# Mutating a nanobody against a RelE/StbE family toxin

The target was an addiction module toxin of the RelE/StbE family from Lancefieldella rimae, or possibly one domain of it.

Target sequence: MTYEIRFTKTARRQIHEITFYLKKLGPAAANRFLENLRNQIKLLESGVIDYGKSHIKELAAVDIHSCLAGKYVLLYRVLDGTIVILSVFHGSQDYAKLFRESPCGV

Starting nanobody: EVQLVESGGGLVQPGGSLRLSCAASGRTDSIFRMGWFRQAPGKGRELVASIWTLDNKTYYPDSVEGRFTISRDNAKRMVYLQMNSLRAEDTAVYYCAASNSFSERGNYDYWGQGTQVTVSS

Modelled complex:
Amino acid sequence: MTYEIRFTKTARRQIHEITFYLKKLGPAAANRFLENLRNQIKLLESGVIDYGKSHIKELAAVDIHSCLAGKYVLLYRVLDGTIVILSVFHGSQDYAKLFRESPCGV
Amino acid sequence: EVQLVESGGGLVQPGGSLRLSCAASGRTDSIFRMGWFRQAPGKGRELVASIWTLDNKTYYPDSVEGRFTISRDNAKRMVYLQMNSLRAEDTAVYYCAASNSFSERGNYDYWGQGTQVTVSS
Repeated sequence: MTYEIRFTKTARRQIHEITFYLKKLGPAAANRFLENLRNQIKLLESGVIDYGKSHIKELAAVDIHSCLAGKYVLLYRVLDGTIVILSVFHGSQDYAKLFRESPCGV
Repeated sequence: EVQLVESGGGLVQPGGSLRLSCAASGRTDSIFRMGWFRQAPGKGRELVASIWTLDNKTYYPDSVEGRFTISRDNAKRMVYLQMNSLRAEDTAVYYCAASNSFSERGNYDYWGQGTQVTVSS
């Protein structure tokens, strides 16, 4: 079964901000991020891999799933054949806290 | 809230060239992919070119590869389709489209009204 993939406003803004930041460090970093992101979205869309809910208890408690796109964490929810990408964070960030503070979190 | 307006269509002879333009306005900052589609009478819409906005990676189906080129001018919020070596089977209404999804298979969310391209002797 394949999934439709949708993005919140917050997730779209974060993708643009991450790309812009990485381009300042060099085009290779930005291109790597974008390719990793495209590949992970393909995997989610295919439904072949079930990454399950986040290992972070407070995110799992509200049915938030997570997976990696390279060094970045995608936080998402699964709804009736649709995956909604809620947020994108660097894996080293305190993304449970940052998600709680984001508009799409509450 | 993204609006797309095509221009540049017209009548051209086989073997000729035509350049289509697409002006984008509104909230374009979250668009990840833009494309050109065409629809001949009685046929479904088909993608003829696409481009990722963040790294300009492009895609073309075999039917037009080598003949059509998609490009962007980000500063002017323009997307172009250069069509060379035109054939009668390229006759169609051409649509500009945009997607706010980072999925290759995702639907395009915004569409222009189309511009007619006619390839005839």

The site lay mainly on two helical stretches of the toxin, K9 to K23 and N31 to E45, and on a strand carrying I5, R6 and F7. It mixed hydrophobic side chains such as I15, L34 and L37 with charged ones such as R12, E35, R38 and K42.

Every structure and binding effect described here was computed, and none was measured. Each mutant was made from, and compared with, the best design so far, called the baseline. Mutated positions always belong to the nanobody.

## L54A

L54A was flagged for a possible large loss of affinity. In CDR2, L54 had rested against target T19 and L34 while its backbone hydrogen-bonded to K23. The alanine mutant could not be placed reliably on the toxin, which suggested that a methyl group was too little to fill this space.

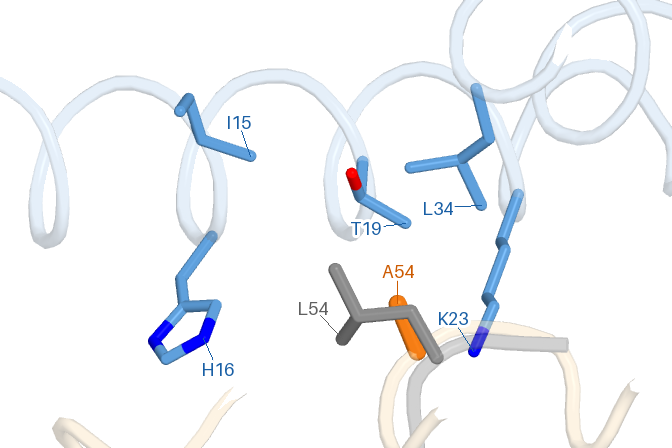
L54A, with the old side chain in gray, the new one in orange, and target I15, H16, T19, K23 and L34 in blue. In every panel, a dashed line is a polar contact in that particular model; the text follows the consensus of the predictions, so the two can differ.

## F102Y

The sequence containing F102Y was predicted to bind more loosely. F102 in CDR3 had nestled among target F7, L34, L37 and R38. Tyrosine kept these neighbours and added a hydrogen bond to R38, but that bond may not have repaid the cost of bringing a hydroxyl into largely hydrophobic surroundings.

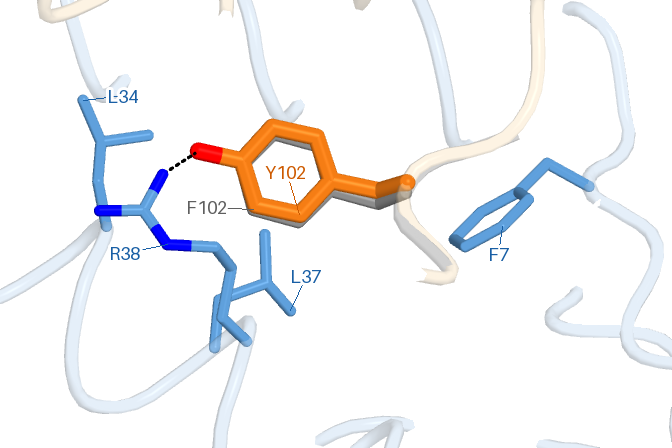
F102Y with target F7, L34, L37 and R38.

## F32L

Under F32L, predicted affinity went down. The CDR1 phenylalanine had lain against target R12, I15 and H16, and with leucine no dependable binding mode emerged. Hydrophobicity alone was apparently insufficient, perhaps because arginine and histidine side chains pack well against a flat ring.

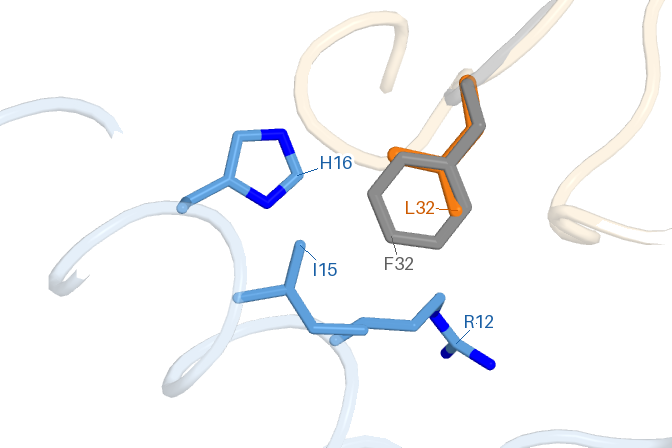
F32L with target R12, I15 and H16.

## S101Y

S101Y raised a flag for a large predicted drop in affinity. The small CDR3 serine had sat against target F7, whereas the tyrosine mutant found no convincing placement. A rigid, bulky ring may have been hard to accommodate beside the strand.

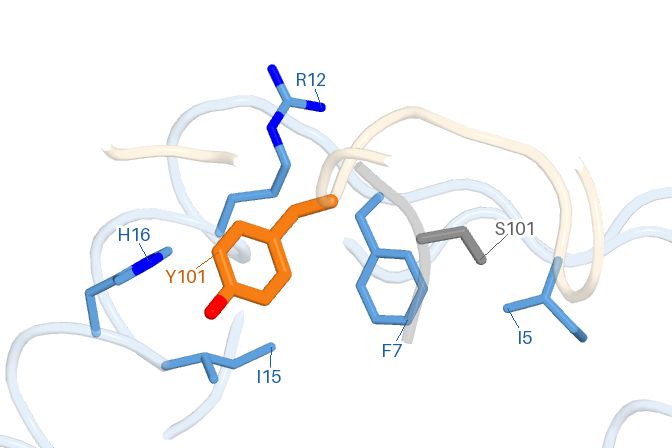
S101Y laid onto the earlier design's pose, with target I5, F7, R12, I15 and H16.

## L54S

The sequence containing L54S was modelled as binding far more loosely. Serine removed the hydrocarbon that had met target T19 and L34, and the nanobody's position became uncertain. As with alanine, the likely problem was a side chain too small to reach between the helices.

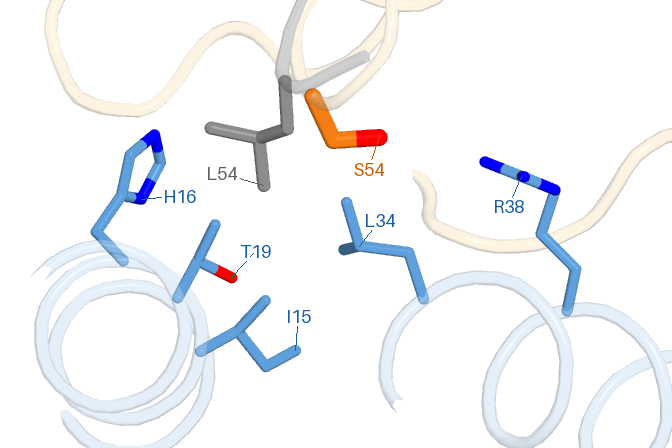
L54S laid onto the earlier design's pose, with target I15, H16, T19, L34 and R38.

## D55Y

Under D55Y, computed affinity fell sharply. D55 in CDR2 had touched target L34 and formed a salt bridge with R38. The mutant gave no trustworthy complex, plausibly because a neutral ring could not replace that charge pairing.

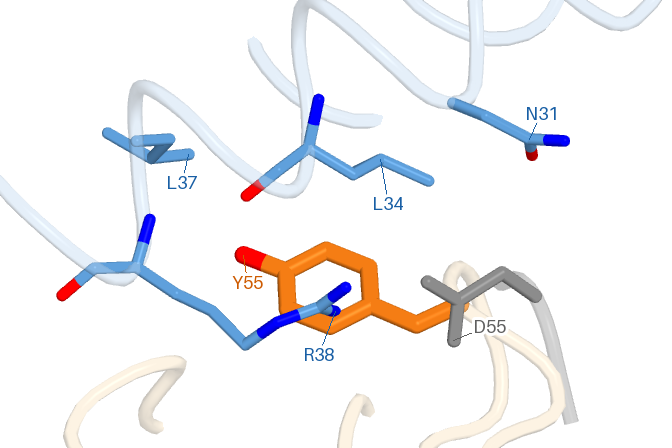
D55Y laid onto the earlier design's pose, with target N31, L34, L37 and R38.

## D29L

D29L was flagged as possibly neutral for affinity. D29 in CDR1 had made a backbone hydrogen bond to target H16, which leucine only grazed, while nanobody S103 gained contact with target I5. The aspartate side chain seemed dispensable, but the mutation was not kept.

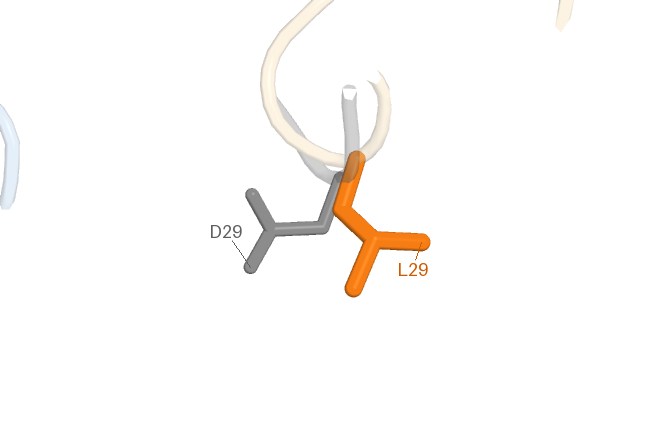
D29L, with no target residue near enough to draw.

## G106K

The sequence containing G106K was predicted to bind about as tightly as the baseline. G106 in CDR3 had only brushed target E45, and lysine found no lasting partner despite that nearby acid. Nanobody F102 picked up contact with target I15, without evident benefit.

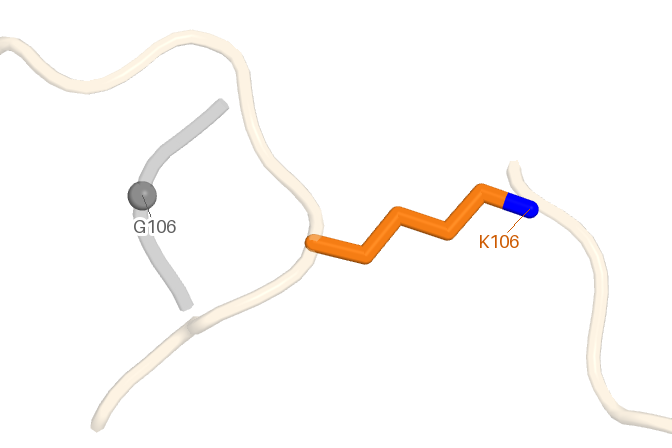
G106K, with the old binder laid onto the new pose and no target residue near enough to draw.

## N100H

Under N100H, predicted affinity held steady. Asparagine and histidine both leaned on target R12 from this CDR3 position, so the ring appeared to offer nothing beyond what the amide had supplied.

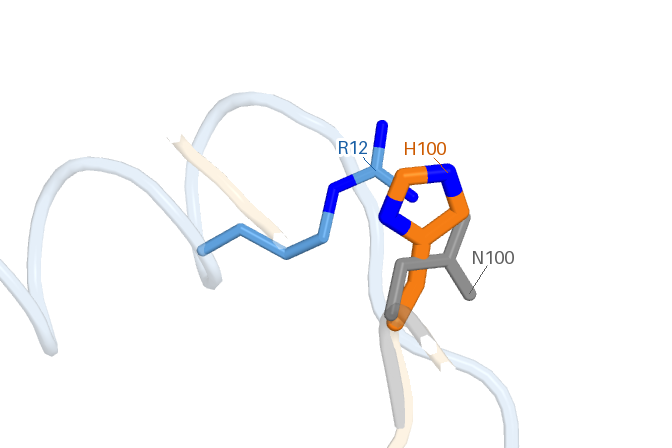
N100H with target R12.

## F32D

F32D drew a flag for a possible steep loss of affinity. Without the ring against target R12, I15 and H16, the complex could not be modelled with confidence. An acid might in principle pair with R12, but this result and F32L both pointed to a need for broad aromatic packing.

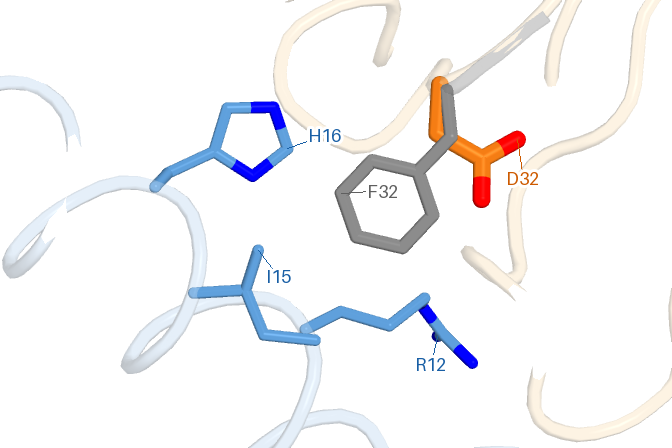
F32D laid onto the earlier design's pose, with target R12, I15 and H16.

## N107D

The sequence containing N107D bound with essentially unchanged tightness in the prediction. Neither residue at this CDR3 position made persistent contact with the toxin, so the added charge presumably had nothing to engage. The starting nanobody was still the baseline.

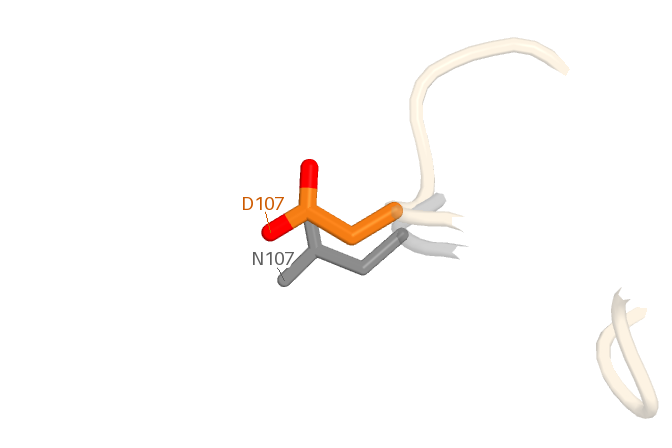
N107D, with no target residue near enough to draw.

## S30L

Under S30L, predicted affinity went up. Serine in CDR1 had contacted target R12, and leucine reached R13 as well, while nanobody L54 gained packing against target H16. Arginine has a hydrocarbon stem beneath its charged tip, and leucine probably covered more of that surface. This mutant became the baseline.

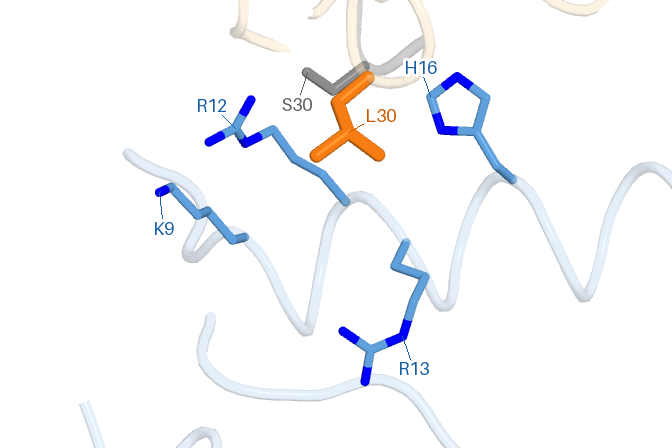
S30L with target K9, R12, R13 and H16.

## D55G

D55G, made on the S30L baseline, was flagged for a large predicted loss of affinity. Glycine gave up the salt bridge to target R38 and only skimmed K23 and L34, and nanobody L54 lost its backbone hydrogen bond to target K23.

Removing a negative charge near target E35 did not compensate, nor did new hydrogen bonds from nanobody S101 to the target I5 backbone and from nanobody N107 to target E4. Together with D55Y, this implied that the salt bridge mattered.

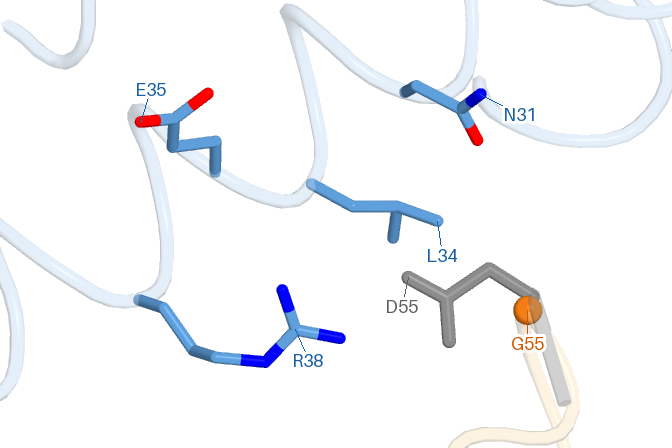
D55G with target N31, L34, E35 and R38.

## L54F

The sequence containing L54F was expected to bind more loosely. Leucine had fitted against target H16, T19, F20 and L34, but the nanobody shifted and phenylalanine met N31, L34, E35 and R38 instead. Nanobody F32, F102 and R105 gained contacts, while D29 lost its hydrogen bond to target H16 and L30 came away from target R12. The ring seemed too large for a space that alanine and serine had underfilled.

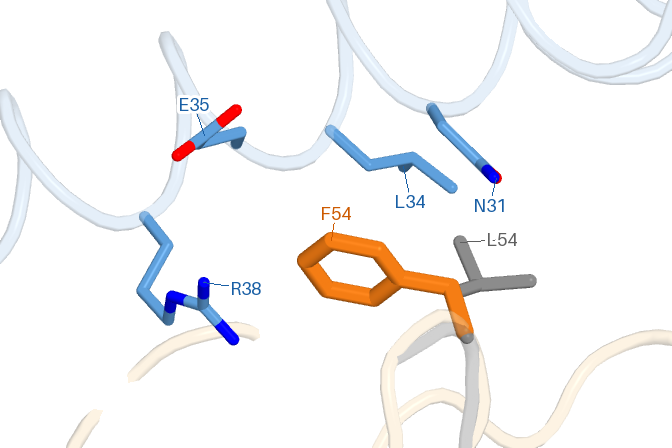
L54F, with the old binder laid onto the new pose, beside target N31, L34, E35 and R38.

## F102I

Under F102I, modelled affinity declined. Isoleucine retained target F7, L37 and R38 but exchanged L34 for I41. Taken with F102Y, this suggested that the hydrophobic patch preferred a side chain both aromatic and wholly nonpolar.

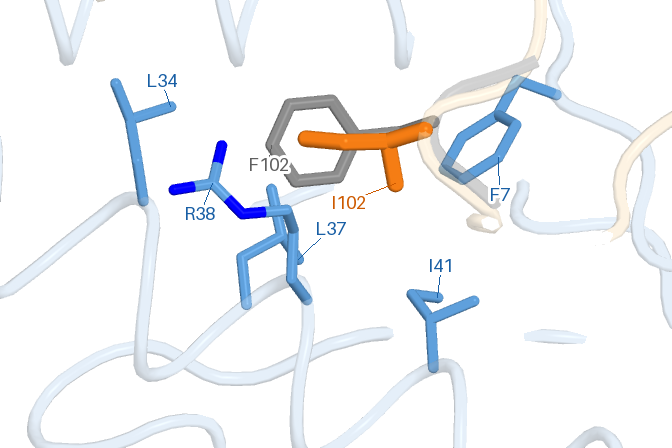
F102I with target F7, L34, L37, R38 and I41.

## S103R

S103R was flagged for a possible loss of affinity. The CDR3 serine had hydrogen-bonded to target E45. Arginine formed a salt bridge there and lay against target I5, whose backbone also gained a hydrogen bond from nanobody S101. These contacts looked favorable and did not explain the result.

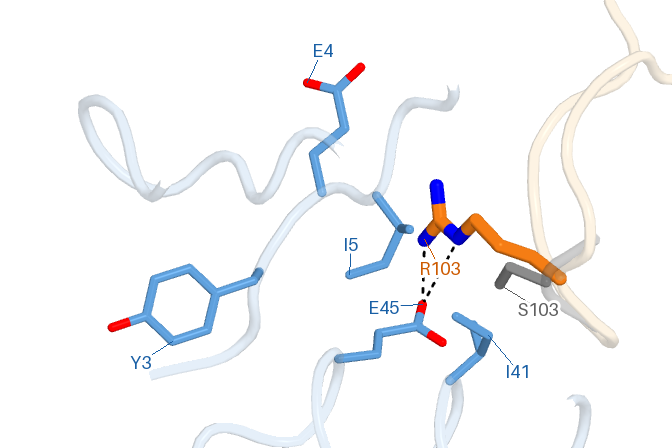
S103R with target Y3, E4, I5, I41 and E45.

## E104V

The sequence containing E104V was computed to bind more loosely. E104 in CDR3 had lain alongside target K42 and formed a salt bridge with it, whereas valine made only glancing contact with target E45. Losing the charge pair was the likely cause.

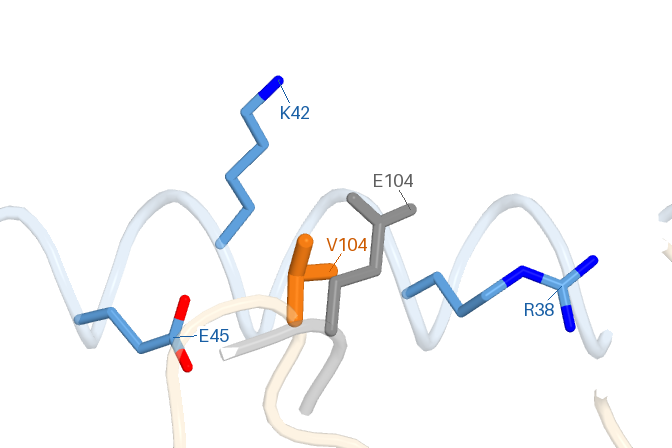
E104V with target R38, K42 and E45.

## R105I

Under R105I, predicted affinity stayed about level. Both side chains rested on target E45 from CDR3, so the arginine's charge apparently contributed little. A hydrogen bond again appeared between nanobody S101 and the target I5 backbone, but the baseline still carried S30L alone.

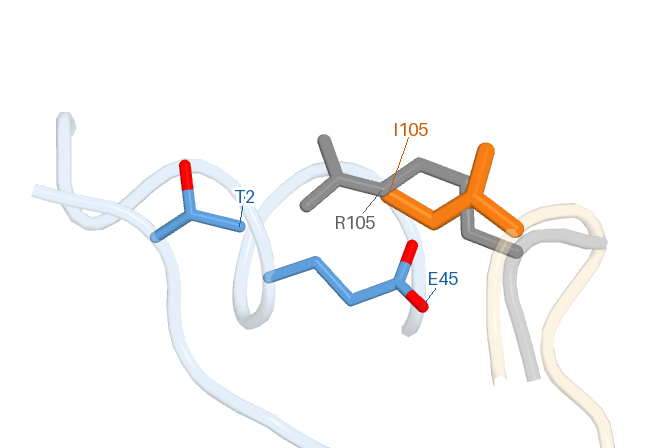
R105I with target T2 and E45.

## S101Q

S101Q was flagged for a possible gain in affinity. Glutamine kept serine's contact with target F7, extended to R6 and hydrogen-bonded to the F7 backbone, while nanobody F102 gained contact with target I15. Unlike tyrosine, a slim, flexible side chain with an amide tip could presumably follow the strand and reach its main chain. The mutation was kept.

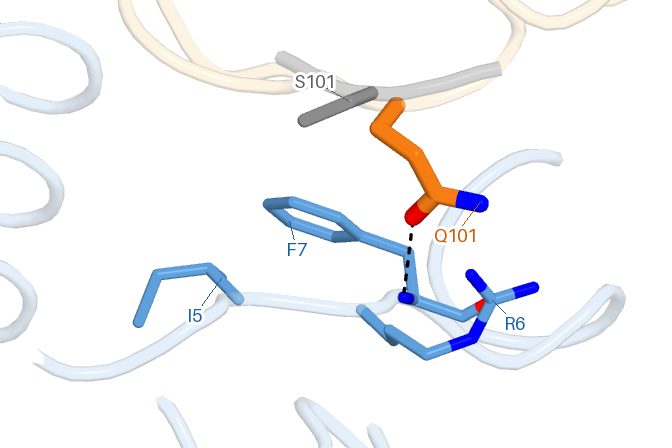
S101Q with target I5, R6 and F7.

## The final design: S30L/S101Q

The best design carried S30L/S101Q. It was predicted to bind far better than the starting nanobody, with moderate confidence in the modelled interface. In this complex, nanobody L30 lay against target K9, R12 and H16, so its earlier contact with R13 was not a fixed feature.

Final sequence: EVQLVESGGGLVQPGGSLRLSCAASGRTDLIFRMGWFRQAPGKGRELVASIWTLDNKTYYPDSVEGRFTISRDNAKRMVYLQMNSLRAEDTAVYYCAASNQFSERGNYDYWGQGTQVTVSS

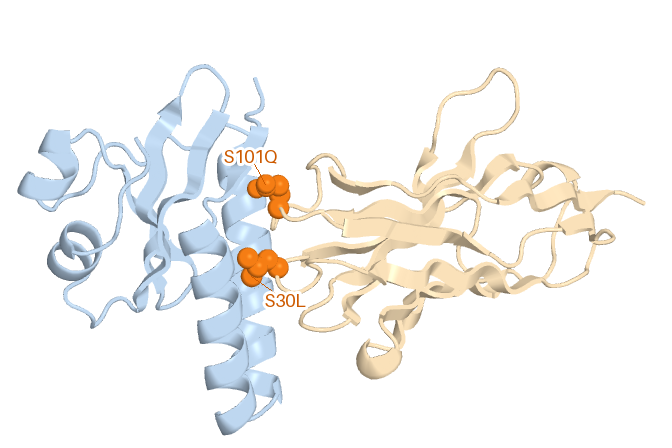
The whole final complex, with the target in pale blue, the nanobody in pale orange, and the S30L/S101Q side chains as orange spheres.

## What this target wants from a binder

The predictions favored closely fitted hydrophobic anchors: nanobody F32 against target R12, I15 and H16; nanobody L54 among target H16, T19, F20 and L34; and nanobody F102 among target F7, I15, L34, L37 and R38. They also favored acids at nanobody positions 55 and 104, facing target R38 and K42, and serine over arginine at 103, facing target E45.

The predicted gains came from extending serines that already touched the toxin, with leucine at 30 over the basic helix and glutamine at 101 along the strand. The mutations tried at nanobody positions 29, 100, 105, 106 and 107 made little difference.

The predictions argued against shrinking or enlarging nanobody L54, replacing either anchoring phenylalanine even with a similar residue, removing the acids at 55 and 104, or putting tyrosine at 101. An added hydrogen bond or salt bridge was no guarantee of better predicted binding, as F102Y and S103R showed.